Client: The target is a DJ-1/PfpI domain-containing protein from Ecdysozoa.

Target sequence: MSPPKTALLILADGAEEMEAVISTDVLRRGGVEVTIAGLNGAGTVTCARKTKITPDAALKDVQSKTFDVVVLPGGQPGSNSLAAVRTIHVLDKEDPGV

Starting minibinder: VNVPDFEFDLSEPSAEVSVPLPRLGATLRLRHERRRLAGADMHVLSIELIRGGETEPRIIALFRPGSANERRIVEMVRRVFREKARALQ

Consultant: All structures and binding effects here are computed predictions, not experimental measurements.

Client: What do the binder replacements A61Y and I73V do?

Consultant: The variant is a poorer predicted binder. On the binder's fourth strand, Y61 reaches further than alanine, hydrogen-bonding to target S23 and touching V71. But in the helix, the shorter V73 almost loses target V69, and binder R58 loses its backbone hydrogen bond to target G74. The losses seem to outweigh the gains.

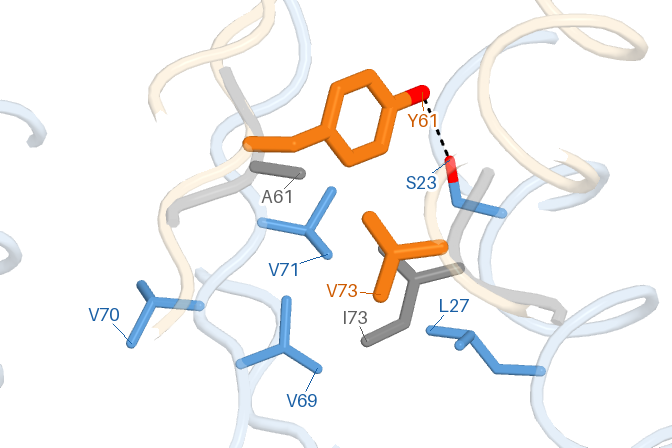
A61Y and I73V near target S23, V69 and V71, with old side chains gray, new ones orange and target residues blue. Here and below, any dashes link polar atoms that lie close in one sampled model; some don't hold up in repeat predictions, and the text doesn't count them.

Client: What about A38L with A61K?

Consultant: Predicted binding is greatly reduced, with no reliable placement of the binder. Loop residue A38 only grazes target D92, and A61 grazes target V69 and V70. A lysine charge beside those valines may be costly, though the leucine could also be responsible.

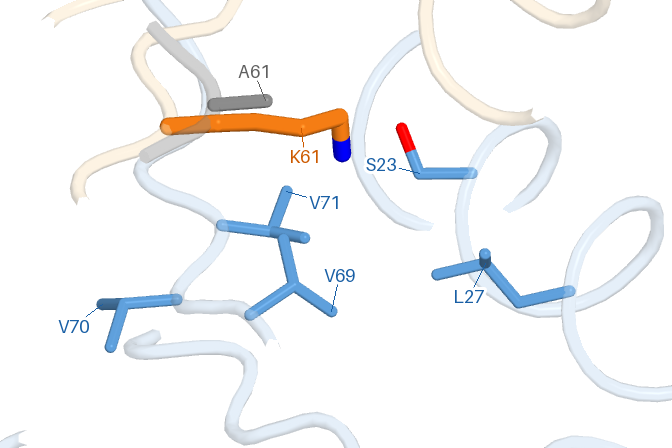
A61K with target S23, V69, V70 and V71.

Client: And M76L with V80L, in the binder's helix?

Consultant: This ranks far worse and yields no trustworthy complex. In the starting design, M76 lies against target S23, V26 and L27, and V80 against target E19 and I22. Both replacements stay hydrophobic, so the trouble may be shape.

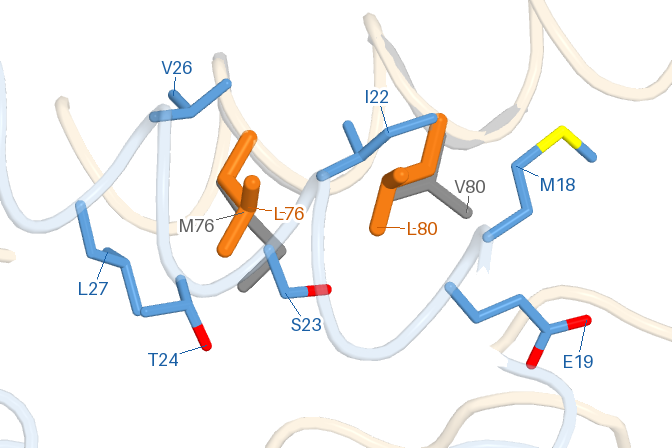
M76L and V80L laid onto the earlier pose, near target E19, I22, S23, V26 and L27.

Client: How does R58Y with M76I fare?

Consultant: The modelled interface deteriorates sharply, leaving the binding position uncertain. Strand residue R58 originally bonds to target G74 through its backbone, which tyrosine could also do. Isoleucine is stiffer than methionine and may fit the target's helix less well, but the two effects cannot be separated.

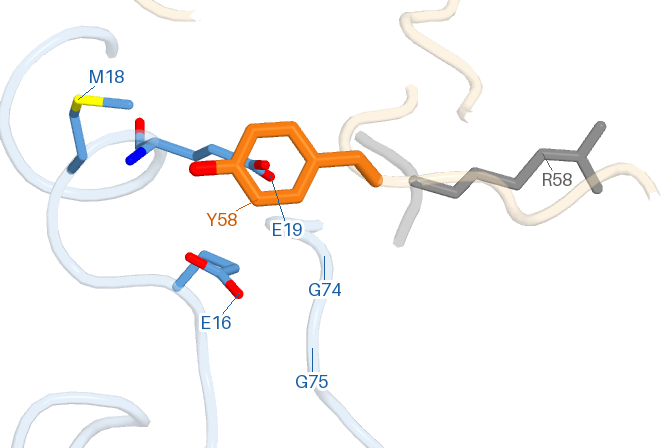
R58Y laid onto the earlier pose, near target E16, E19 and G74.

Client: Suppose we make R64A and A87M?

Consultant: That is expected to hurt badly, and no dependable arrangement emerges. Alanine cannot supply loop residue R64's salt bridge to target D92 or its hydrogen bond to the backbone of target L91. Methionine also adds bulk where helix residue A87 meets target M18.

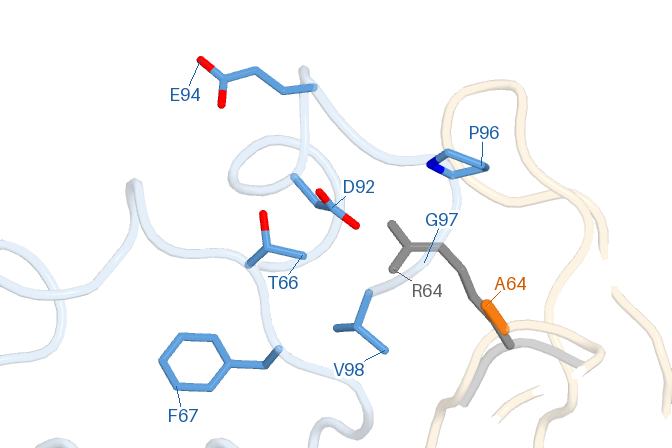
R64A with target F67, D92 and E94.

Client: What happens with L37N and R58Y?

Consultant: The variant is a much poorer predicted binder. N37, on the second strand, still touches target I88, but sets a polar amide against a hydrophobic side chain. Y58 keeps the backbone bond to target G74 and touches E19, while binder I59 loses target P73. Removing a positive charge near the target's glutamates may contribute.

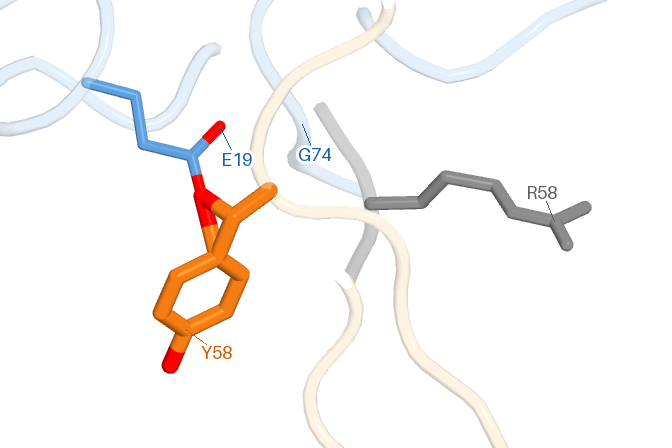
R58Y with target E19 and G74.

Client: And R64I together with M76Y?

Consultant: It ranks far worse, without a credible binding pose. Isoleucine cannot make R64's polar contacts, and a rigid ring may not fit where M76 meets the target's helix. Either could be the cause.

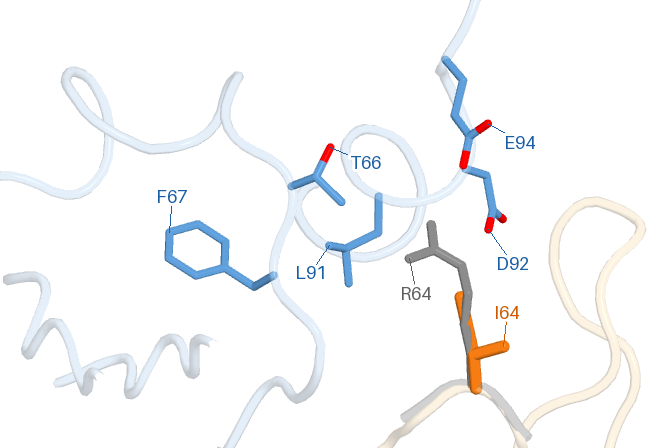
R64I laid onto the earlier pose, near target L91, D92 and E94.

Client: What do A38D and R72A give?

Consultant: Predicted binding is improved, and this becomes the working design. D38 touches target H89, where alanine only brushed D92. In the helix, A72 gives up most of arginine's contact with target V26, L27 and G30. Binder I59 shifts from target E19 and V71 to L72, and binder R58 loses its bond to target G74. Taking a large charged group off a nonpolar patch may help, but neither replacement can claim the credit alone.

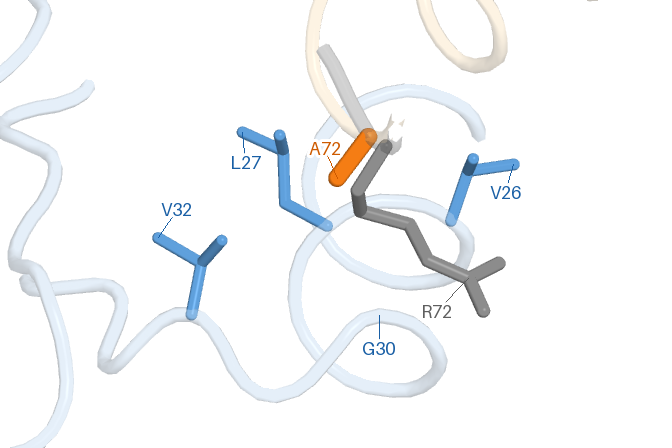
R72A with target V26, L27, G30 and V32.

Client: On that design, what about A68S and E75Q?

Consultant: The modelled interface deteriorates. Loop residue S68 hydrogen-bonds to target K5, which alanine simply rested against, while helix residue Q75 keeps little of glutamate's contact with target V26. Binder R58 gains bonds to target E16 and G74, so the contacts do not readily explain the decline.

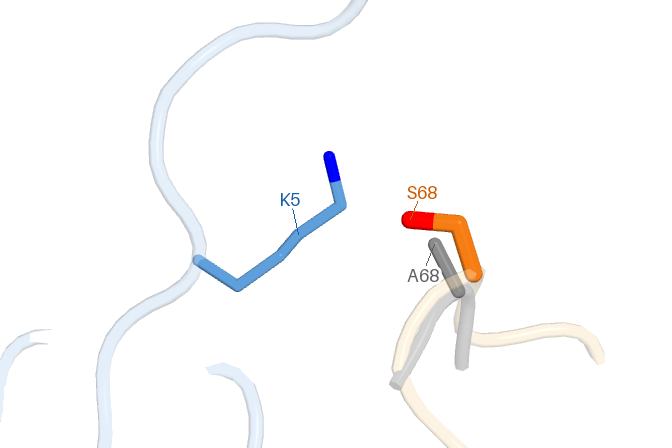
A68S with target K5.

Client: How about I59L with N69A?

Consultant: This is a better predicted binder and takes over as the working design, retaining D38 and A72. On the strand, L59 meets target E19 and V71 instead of L72. In the helix, A69 keeps target K5 and trades V32 for D68. Binder R58 regains its backbone bond to target G74 and forms a salt bridge with E16, though it also nears the positive R49. Together, the replacements may seat the strand better.

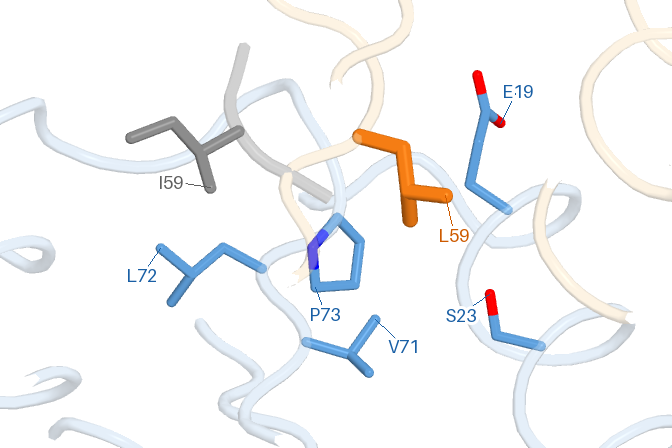
I59L near target E19, V71 and L72, with the old binder laid onto the new pose.

Client: What do L62R and S67R do?

Consultant: They are expected to hurt. R62 preserves the strand's backbone bond to target V70, and loop residue R67 makes a salt bridge with target D68, which serine hardly reached. However, binder M42 loses target I88, and binder L59 loses target E19. A charge at 62 may sit poorly near the target's nonpolar V85 and I88.

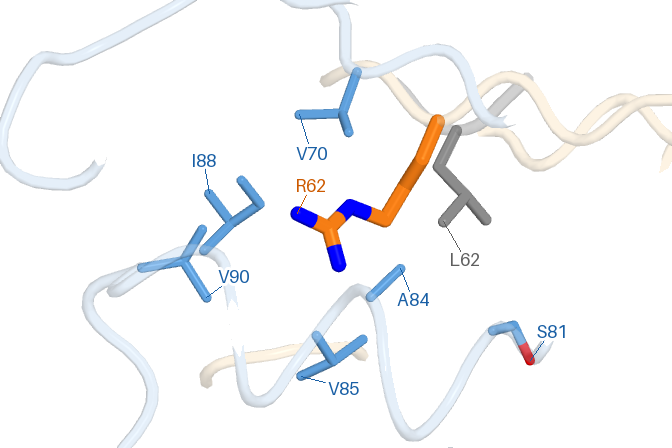
L62R with target V70, A84, V85 and I88.

Client: And R64H with K84Y?

Consultant: The variant ranks worse. H64 only skims target V90, against which arginine now rests. In the helix, Y84 touches target M18 and hydrogen-bonds to E19, but forfeits lysine's salt bridges to target E16 and E19. Either change could account for the drop.

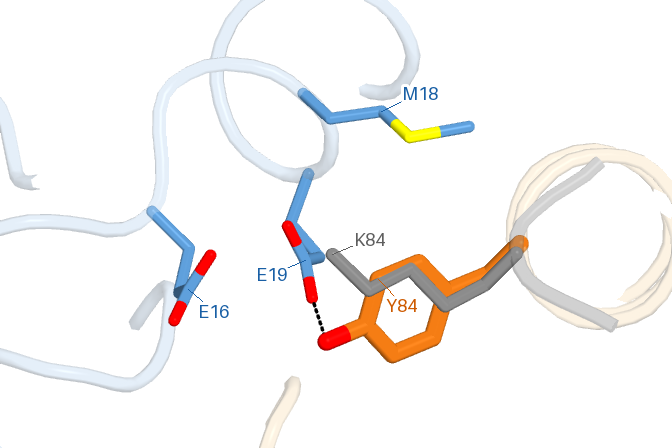
K84Y with target E16, M18 and E19.

Client: What comes of A68V and R79F?

Consultant: Predicted binding is essentially unchanged, so the working design stays. V68, like alanine, makes only glancing contact. Helix residue F79 covers target I22 as well as V26, which suits an aromatic ring, but binder E83 loses target I22, perhaps cancelling the gain.

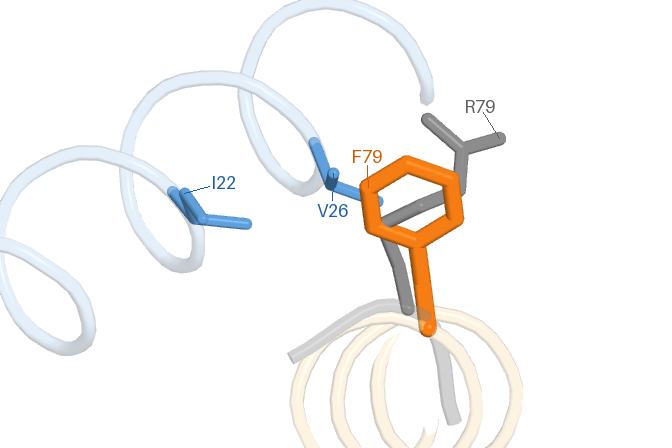
R79F with target I22 and V26.

Client: And L62F paired with A68S?

Consultant: It ranks about the same and is not adopted. F62 keeps the backbone bond to target V70 and adds contact with A84 and I88, while S68 merely brushes target K5. There seems to be room for a larger hydrophobic group at 62, without a clear reward.

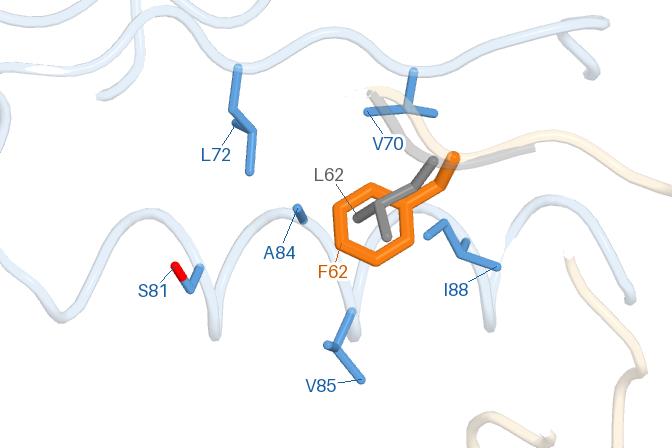
L62F with target V70, A84 and I88.

Client: What about R79K and E83M in the helix?

Consultant: The modelled interface holds roughly level, and neither is kept. K79 still lies against target V26, and M83 against target I22. These contacts probably rely on the side chains' carbon stems more than their tips.

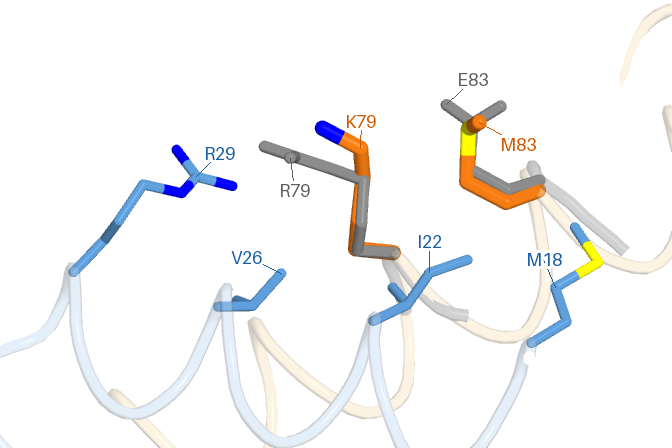
R79K and E83M with target I22 and V26.

Client: How do F63L and K84L compare with the working design?

Consultant: They make little predicted difference and are left out. Strand residue L63 keeps phenylalanine's contact with target V69. L84 still touches target E19 but loses the salt bridges. Binder R58 now pairs with target E19 and may compensate, so the lysine does not look indispensable.

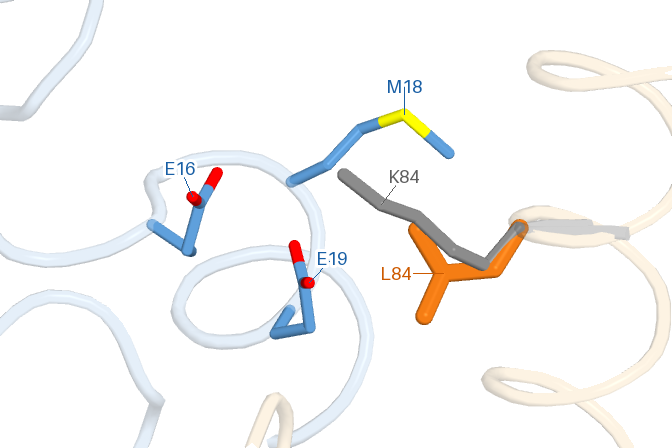
K84L with target E16, M18 and E19.

Client: And L59H with A68S?

Consultant: Predicted binding is about unchanged, so the working design stands. H59 exchanges leucine's contact with target V71 for hydrogen bonds to target E19 and S23, apparently an even trade at this partly polar spot. S68 again scarcely reaches target K5.

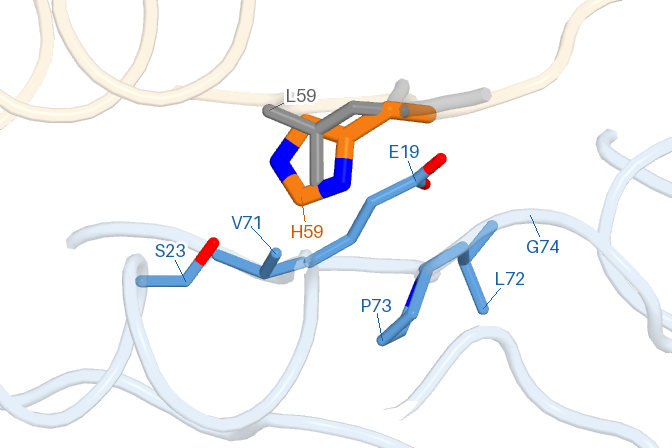
L59H with target E19, S23 and V71.

Client: What if we make D38A and A69N, restoring those starting residues?

Consultant: The variant ranks far worse. A38 has no lasting target contact, whereas D38 lies against target L91 in the working design. N69 keeps target K5 but loses D68. Since binder A72 and L59 are still present, at least one of D38 and A69 appears important.

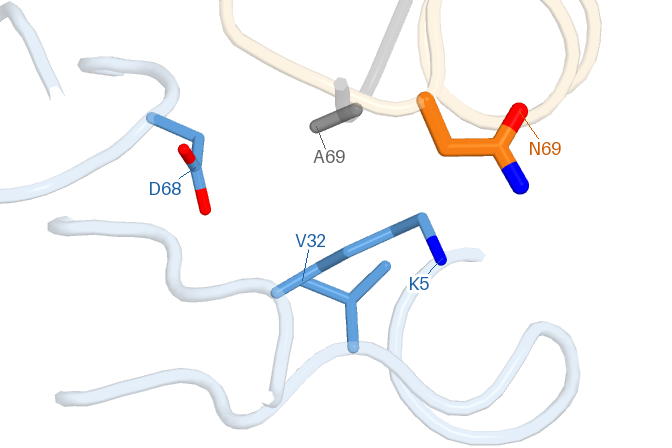
A69N with target K5, V32 and D68.

Client: Which design is best overall?

Consultant: The working design, carrying A38D, I59L, N69A and R72A. It is a far better predicted binder than the start, and its interface is modelled with confidence.

Final sequence: VNVPDFEFDLSEPSAEVSVPLPRLGATLRLRHERRRLDGADMHVLSIELIRGGETEPRLIALFRPGSAAERAIVEMVRRVFREKARALQ

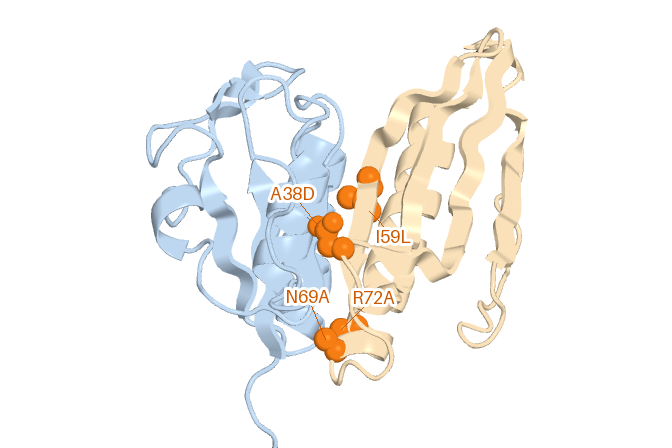
The whole final complex, with the target pale blue, the binder pale orange and side chains that differ from the start as orange spheres.

Client: So what does this target want from a binder?

Consultant: The predictions favor a strand paired with the target's own, with binder residues 58, 60 and 62 bonding through their backbones to target G74, L72 and V70. Alongside, binder F63 and I73 cover target V69, while M76 and V80 meet the target's helix from E19 to L27. Binder L37 and M42 add hydrophobic contact with target V85, I88 and V90.

The preferred binder has aspartate at 38, small side chains at 69 and 72, leucine or histidine at 59, and a hydrophobic residue at 62. Its R58 and K84 complement target E16 and E19, although leucine can stand in at 84. Binder positions 68, 79 and 83 appear tolerant.

The predictions argue against replacing binder M76 or R64, enlarging A61, or putting tyrosine at 58 or arginine at 62. Every replacement comes with a partner, so these are cautions about individual positions rather than firm rules. An added hydrogen bond or salt bridge does not by itself ensure better predicted binding.